# Recognizing a loop and its flanking helices on an N-acetyltransferase

A surface that mixes charged groups, exposed backbone and small nonpolar patches poses a difficult chemical problem. A binder must cover the nonpolar parts while compensating each polar group for the water it loses. Here an antibody Fv meets such a site on an N-acetyltransferase from the Terrabacteria group. All structures are predicted, and every binding outcome is inferred from them rather than measured.

Target sequence: MEFIQEENKIYLNDENNHMLAVVTFPKLQDNMVNIDHTFVDPSLRGQGVAGKLMEAAVAYFRSNGLKAKPTCSYAVKWFSEHPEYNDVLM

Starting Fv: VH: QVQLVQSGAEVKKPGSSVKVSCKASGYTSTRYTFSWVRQAPGQGLEWIGGIFPSLDLENYNAKFQGRVTITVDKSTTTAYMELSSLRSEDTAVYFCARFGYSRGGTFEEVWGQGTTVTVSS VL: DIQMTQSPSSLSASVGDRVTITCKASQSIGNKLAWYQQKPGKAPKFLIYAASKLQSGVPDRFSGSGSGTDFTLTISSLQPEDFATYFCQQDKESPLTFGQGTKLEIK

Here is the predicted structure of the unmutated complex.
């Protein structure tokens, strides 16, 4: 599964460029982003895509020296369940 | 209203392979997952794996990795599960299930009737 | 793997009873929990997804609640057609795993 990474989002499209999943993290200030939205098409049920998006986002933040403030409910809960990724939290 | 019809019962010898089909009919969207689940006699449900055809995304229970292949023929909307190197403990009813959009735009999961696979000497 | 443990493993009840079945996950699964009903010789029937959302066509006497690790299926007034085995299933991550089942029998 290959995610597409852009400046402020990571997403997954089907073969027709229909977006199936996305995490967005708009800039808050220098080297800081707000994880404010996640979406996974419900037909992907049971594939763990939301968690894989968060892992991809964390890898991106680590590689770019970014800190993140999770504000969407999924991201807040995900970080609370995965303290091993707290190094990227503001 | 999607309906799933599976292929008929099979009796197999240890070491052989089985390929079970699961044909969807009625309204189908392009965004759905087929899953395969088995149930040994008197036992609970065991997930084998699934496929999301729009991305060719496949996931397998590691217990079956290397022995199972799940595919979909999109033109006939038919899912297949092939299980190789059969053992007596693979004797079970094999179910397919489809989770996806209904005609009304809500989500539904429907199940096939099951296919009995018996593995015996 | 995420293990799902149901309670009780079986119970007897009468038509009209309120019935509660619980399911516990070995780690948090958010709301990624489904409930299924299975009658002997039949495929499972999908009842509830996302912990609390009823599949179309499921009677409203069925309800689900909970999040995280602790989940409950409730049948508010048991009907004759509800005697079956009930399974929970997590769909947070692969492999998808089912509870061992709760057999609901007529008293």
């Amino acid at each position: 599964m290959e995610f597409i990474q852009e400046e402020n989002k990571i997403y997954l499209n089907d073969e027709n460029n229909h977006m199936l999943a996305v995490v967005t993290f708009p800039k808050l200030q220098d080297n800081m982003v707000n994880i404010d939205h996640t979406f996974v098409d419900p037909s992907l049920r049971g594939q763990g895509v939301a968690g894989k998006l968060m892992e991809a986002a964390v890898a991106y933040f680590r590689s770019n020296g970014l800190k993140a403030k999770p504000t969407c409910s999924y991201a807040v809960k995900w970080f609370s369940e995965h303290p091993e990724y707290n190094d990227v939290l503001m | 209203q999607v309906q799933l019809v599976q292929s008929g019962a099979e009796v197999k010898k240890p070491g052989s392979s089985v390929k079970v089909s699961c044909k969807a009919s009625g309204y189908t969207s392009t965004r759905y997952t087929f899953s395969w689940v088995r149930q040994a006699p008197g036992q609970g449900l065991e997930w084998i794996g699934g496929i999301f055809p729009s991305l060719d995304l496949e996931n397998y229970n590691a217990k079956f990795q290397g022995r199972v292949t799940i595919t979909v023929d999109k033109s006939t909307t038919t899912a297949y599960m092939e299980l190789s190197s059969l053992r007596s403990e693979d004797t079970a009813v094999y179910f397919c299930a489809r989770f996806g959009y209904s005609r009304g735009g809500t989500f539904e999961e429907v199940w096939g009737q099951g296919t009995t696979v018996t593995v015996s000497s | 793997d995420i293990q799902m443990t149901q309670s009780p493993s079986s119970l007897s009840a009468s038509v009209g009873d309120r019935v509660t079945i619980t399911c516990k996950a070995s780690q948090s699964i958010g709301n990624k929990l489904a409930w299924y009903q299975q009658k002997p010789g039949k495929a499972p029937k999908f009842l509830i997804y996302a912990a609390s959302k009823l599949q179309s066509g499921v009677p409203d006497r069925f309800s689900g609640s909970g999040s995280g690790t602790d989940f409950t299926l409730t049948i508010s007034s048991l009907q004759p057609e509800d005697f079956a085995t009930y399974f929970c299933q997590q769909d947070k991550e692969s492999p998808l795993t089912f509870g061992q089942g709760t057999k609901l029998e007529i008293k």

Residues are numbered sequentially along each chain, not by an antibody convention. Each step is compared with the reference, the best design up to that point.

## 1. Heavy-chain F52L

Once F52L is made, the binder is predicted to grip more loosely than the reference. In CDR-H2, F52 rests against target L20, S43 and L44. The leucine variant cannot be placed reliably, but a smaller, branched side chain plausibly covers this patch less well than a flat ring. F52 stays.

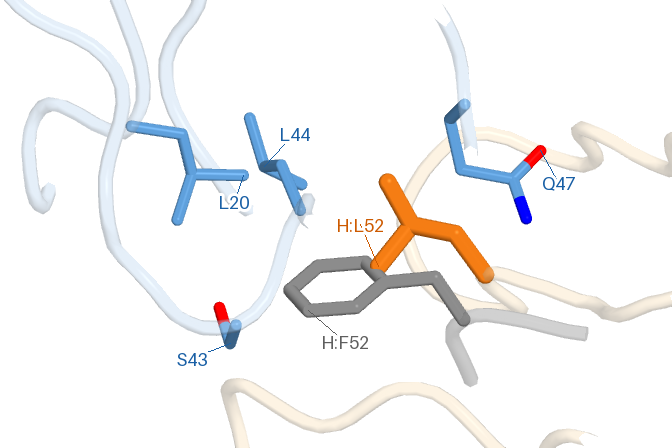
Heavy-chain F52L, with the old side chain gray, the new one orange, and target L20, S43, L44 and Q47 blue. Here and below, any dashes link polar atoms that lie close in one sampled model; the discussion ignores those that don't recur across predictions.

## 2. Heavy-chain L57F

Relative to the reference, L57F weakens the predicted association. L57, also in CDR-H2, touches target M1. Phenylalanine keeps the nonpolar character but may be too bulky, although the modelled complex is too uncertain to show this. Leucine is retained.

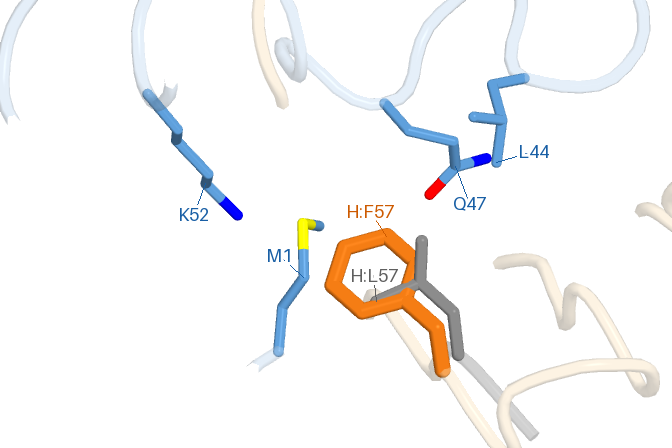
Heavy-chain L57F with target M1, L44, Q47 and K52.

## 3. Light-chain G30L

The G30L variant seems, in the model, to bind more strongly. Glycine in CDR-L1 only grazes target K77, whereas leucine lies against target Y74, probably burying nonpolar surface. Elsewhere, heavy-chain G50 and E58 gain backbone hydrogen bonds to target Q47, while light-chain E93 comes near the like-charged target E81. G30L joins the reference.

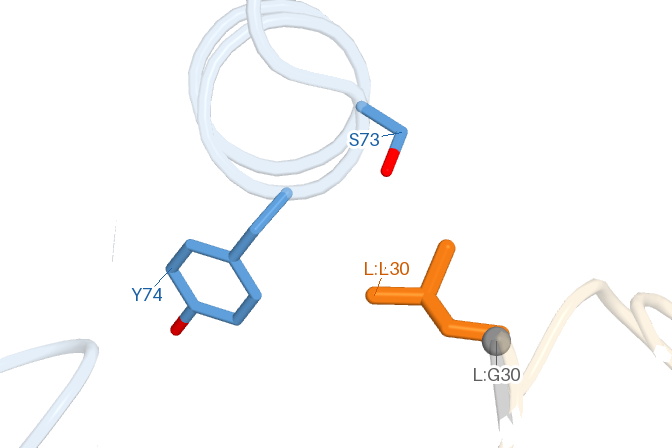
Light-chain G30L with target S73 and Y74, the old binder laid onto the new pose.

## 4. Heavy-chain F107V

Judged against the reference, the F107V variant's computed hold is about the same. Valine in CDR-H3 still meets target P42, so a ring appears unnecessary there. Heavy-chain G50, E58 and N59 lose contacts with target Q47 at no evident net cost. The swap is not kept.

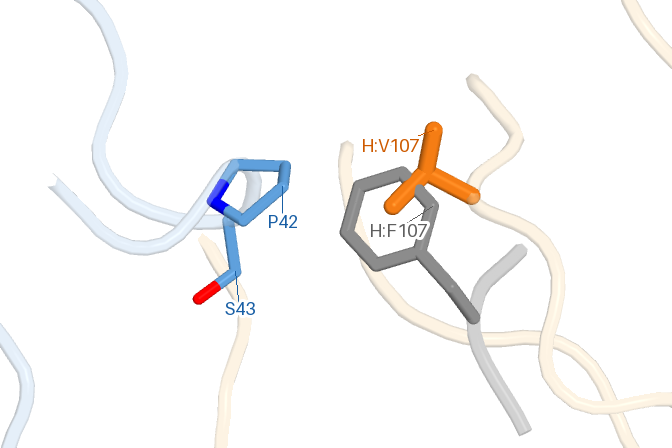
Heavy-chain F107V beside target P42 and S43.

## 5. Heavy-chain F52I

The F52I variant is predicted to be a far weaker binder. In the current reference the ring covers target S43, L44 and Q47; with isoleucine, no dependable arrangement emerges. Together with the leucine result, this suggests that hydrophobicity alone cannot replace the ring's size and shape. F52 remains.

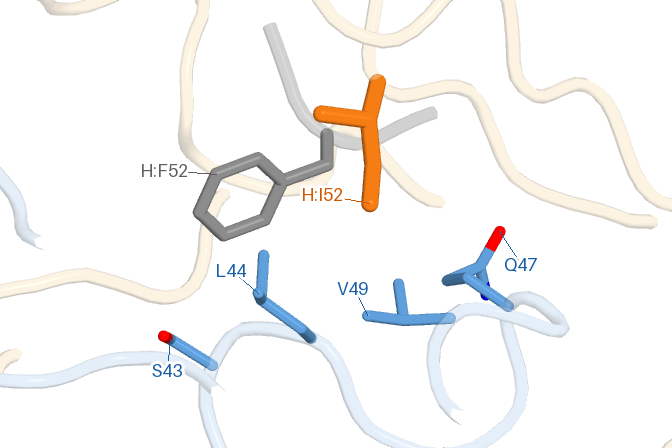
Heavy-chain F52I with target S43, L44, Q47 and V49.

## 6. Heavy-chain E58T/F99Y

With E58T/F99Y, the binder is expected to grip better. In CDR-H3, Y99 keeps phenylalanine's packing against target S43 and R45, gives up P42, and adds a hydrogen bond to the R45 backbone. In CDR-H2, T58 loses the backbone hydrogen bond to target Q47. Heavy-chain L55 gains contact with target L20, and light-chain Q89 loses its hydrogen bond to R45.

Pairing a hydroxyl with exposed backbone is a plausible benefit, but neither swap is tested alone. Both are carried forward.

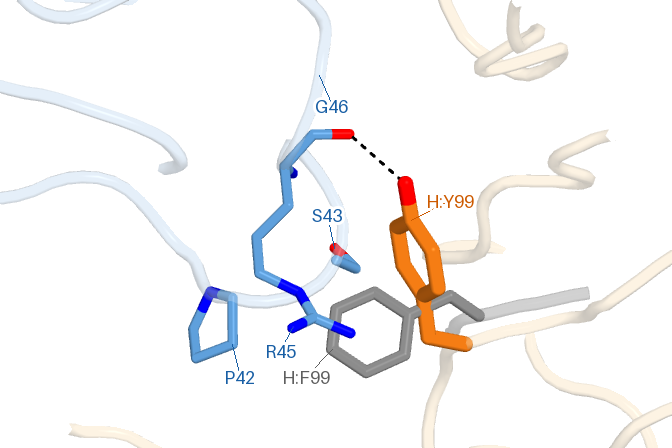
Heavy-chain F99Y with target P42, S43, R45 and G46.

## 7. Heavy-chain Y99R

Once Y99R is made, the predicted grip is far looser. Arginine still touches target S43 and hydrogen-bonds to the P42 backbone, but abandons R45, perhaps through charge repulsion. The binder shifts: CDR-H1 gains contacts, while heavy-chain F52 leaves target L20 and S43. Y99 is kept.

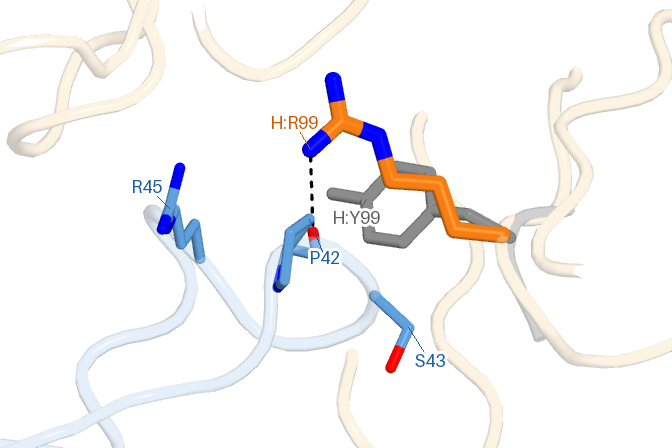
Heavy-chain Y99R with target P42, S43 and R45, the old binder laid onto the new pose.

## 8. Light-chain D91Y

Relative to the reference, D91Y leaves the computed association essentially unaltered. Aspartate in CDR-L3 both lies against target R45 and forms a salt bridge with it; tyrosine keeps only the packing. New contacts, light-chain F46 with R45 and heavy-chain T30 with target E15, may offset the loss. The reference retains D91.

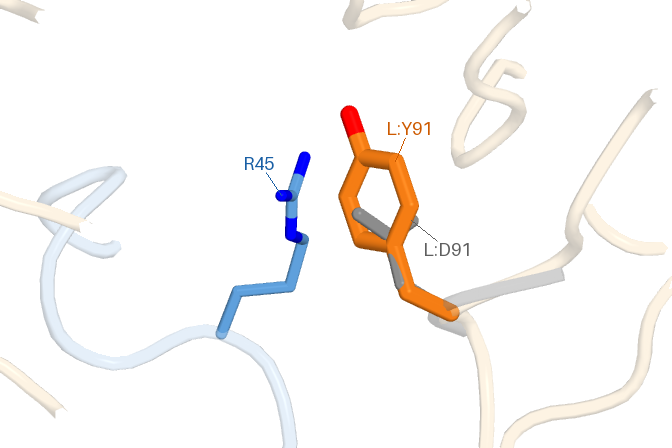
Light-chain D91Y beside target R45.

## 9. Heavy-chain Y99R/light-chain D91Y

The Y99R/D91Y variant is predicted to bind far less strongly. The swaps remove the side chains that hydrogen-bond to the backbone of target R45 and help pair its charge, and the resulting complex cannot be modelled with confidence. The single swaps point to Y99R as the main cause. Neither is adopted.

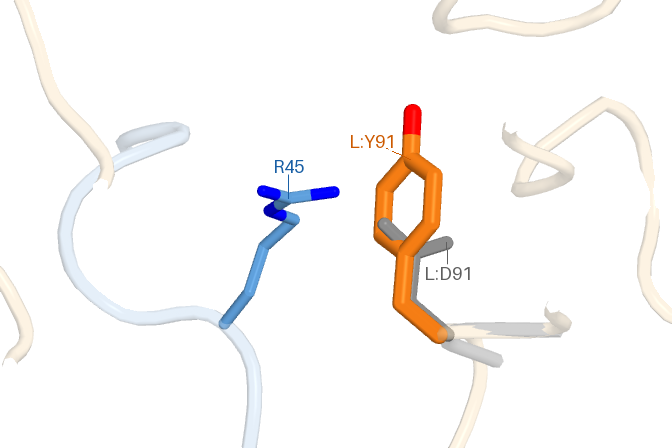
Light-chain D91Y beside target R45, the variant laid onto the earlier design's pose.

## 10. Heavy-chain T30S/light-chain L30E

Judged against the reference, the T30S/L30E variant's modelled hold is looser. Heavy-chain position 30 only skims the target loop around E15 with either residue. Light-chain E30 trades leucine's packing against target S73, Y74 and K77 for a hydrogen bond to S73. Light-chain S28 also loses target K77, and light-chain K92 its salt bridge to target E81. Lost packing is a likely cause, though the swaps are not separated. Both are dropped.

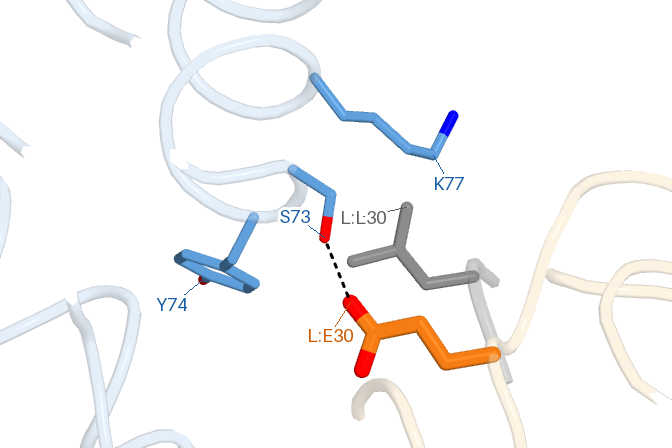
Light-chain L30E with target S73, Y74 and K77.

## 11. Heavy-chain T33F

The T33F variant is expected to be a much weaker binder. This CDR-H1 threonine hydrogen-bonds to the backbone of target S43. Phenylalanine lacks the hydroxyl and may crowd the site, though there is no trustworthy structure to confirm it. T33 stays.

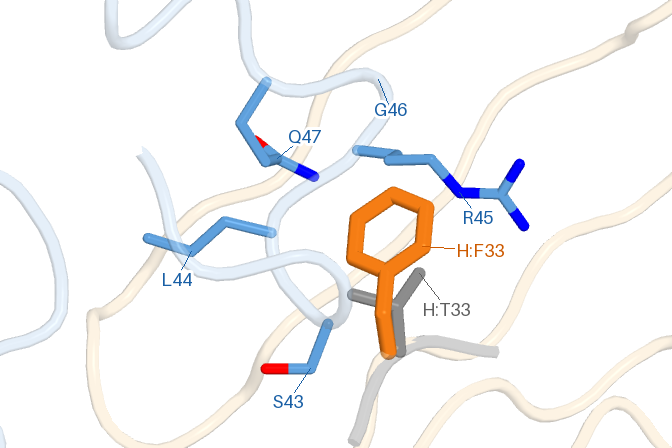
Heavy-chain T33F with target S43 through Q47, the variant laid onto the earlier design's pose.

## 12. Heavy-chain R31Y

With R31Y, the binder is predicted to grip worse. R31 in CDR-H1 forms a salt bridge with target D41, hydrogen-bonds to H18, and lies along H18 and L20. Tyrosine keeps L20 and hydrogen-bonds to target D14, which apparently does not repay the lost interactions. Arginine is retained.

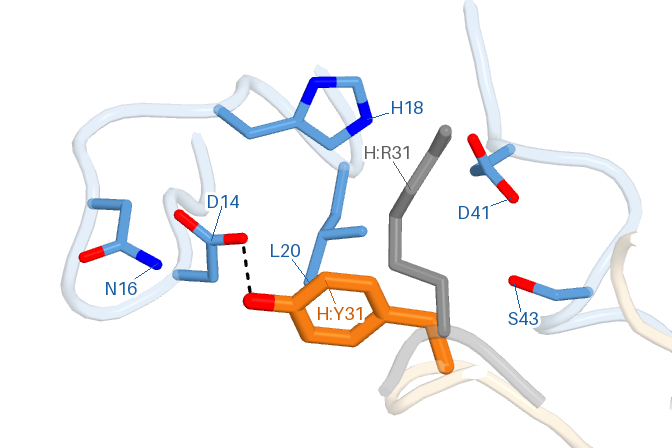
Heavy-chain R31Y among target residues including D14, H18, L20 and D41.

## 13. Light-chain S28M

In the model, the S28M variant seems to bind more strongly. Both side chains touch target K77 from CDR-L1, so the contacts do not explain the gain. Methionine may cover more of the lysine's hydrocarbon stem. S28M enters the reference.

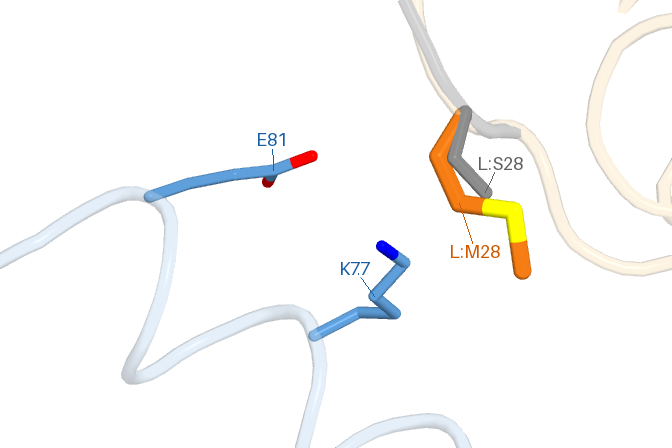
Light-chain S28M with target K77 and E81.

## 14. Heavy-chain Y101F

Against the reference, the Y101F variant's predicted hold is far looser. The CDR-H3 ring still meets target D41 and now touches P42, but its hydrogen bond to D41 is gone. Heavy-chain F107 also loses target S43. Covering a carboxylate while removing its hydrogen-bond donor is probably costly. Y101 remains.

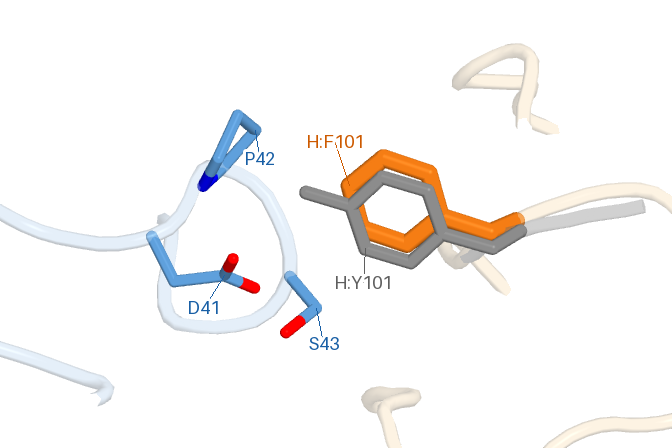
Heavy-chain Y101F with target D41, P42 and S43.

## 15. Light-chain D91E

The D91E variant is computed to be a weaker binder. Glutamate keeps both the packing and the salt bridge with target R45, leaving the loss unexplained by contacts. Since uncharged tyrosine is tolerated, the longer acid may simply place its charge less comfortably. D91 stays.

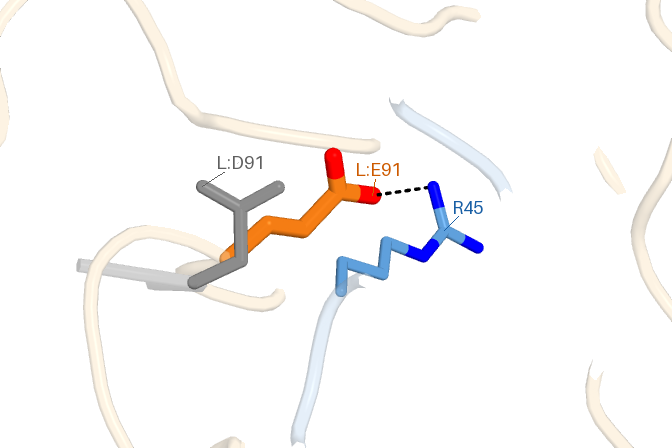
Light-chain D91E beside target R45.

## 16. Light-chain K92D

With K92D, the binder is predicted to grip better. Reversing this CDR-L3 charge exchanges a salt bridge to target E81 for one to K77 on the same helix. Light-chain M28 and L30 also lie against K77, so an acid may usefully balance a partly sheltered charge. The swap is kept.

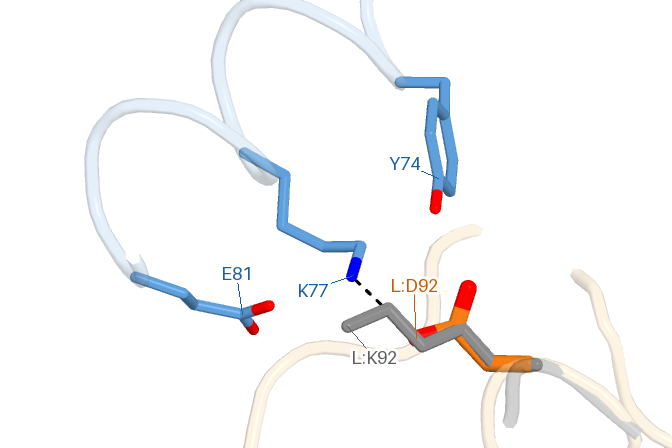
Light-chain K92D with target Y74, K77 and E81.

## What the target wants from a binder

The best design carries heavy-chain E58T/F99Y and light-chain S28M/G30L/K92D. Its interface is confidently modelled, and it is predicted to bind far better than the start.

Final Fv: VH: QVQLVQSGAEVKKPGSSVKVSCKASGYTSTRYTFSWVRQAPGQGLEWIGGIFPSLDLTNYNAKFQGRVTITVDKSTTTAYMELSSLRSEDTAVYFCARYGYSRGGTFEEVWGQGTTVTVSS VL: DIQMTQSPSSLSASVGDRVTITCKASQMILNKLAWYQQKPGKAPKFLIYAASKLQSGVPDRFSGSGSGTDFTLTISSLQPEDFATYFCQQDDESPLTFGQGTKLEIK

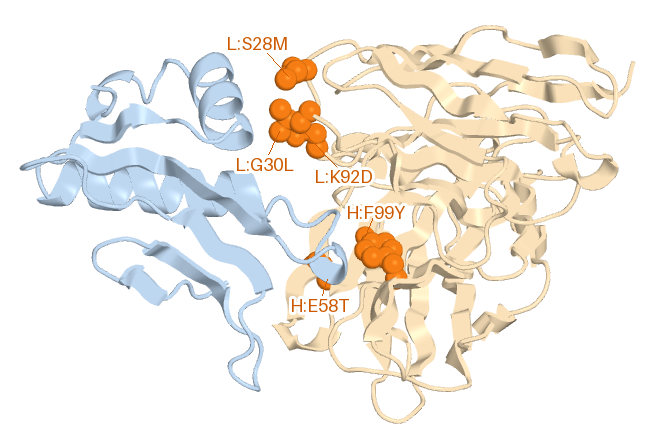
The final complex, with the target pale blue, the binder pale orange, and side chains that differ from the start as orange spheres.

The predictions favor close polar matching along target D41 to Q47. Heavy-chain R31 and Y101 supply a positive charge and a hydroxyl for D41, while heavy-chain T33 and Y99 offer hydroxyls to the backbone of S43 and R45. Heavy-chain E109 and light-chain D91 pair with the charge of R45, although tyrosine serves about as well as D91.

Around this center, they favor an aromatic ring at heavy-chain 52 and leucine at heavy-chain 57, while heavy-chain 107 tolerates valine. Against the target helix bearing Y74 and K77, they prefer nonpolar side chains at light-chain 28 and 30 and an acid at light-chain 92.

On the heavy chain, the predictions argue against aliphatic replacements for F52, phenylalanine at 33 or 57, tyrosine at 31 and arginine at 99. Even conservative swaps need care: removing the hydroxyl of heavy-chain Y101 or lengthening light-chain D91 to glutamate weakens predicted binding.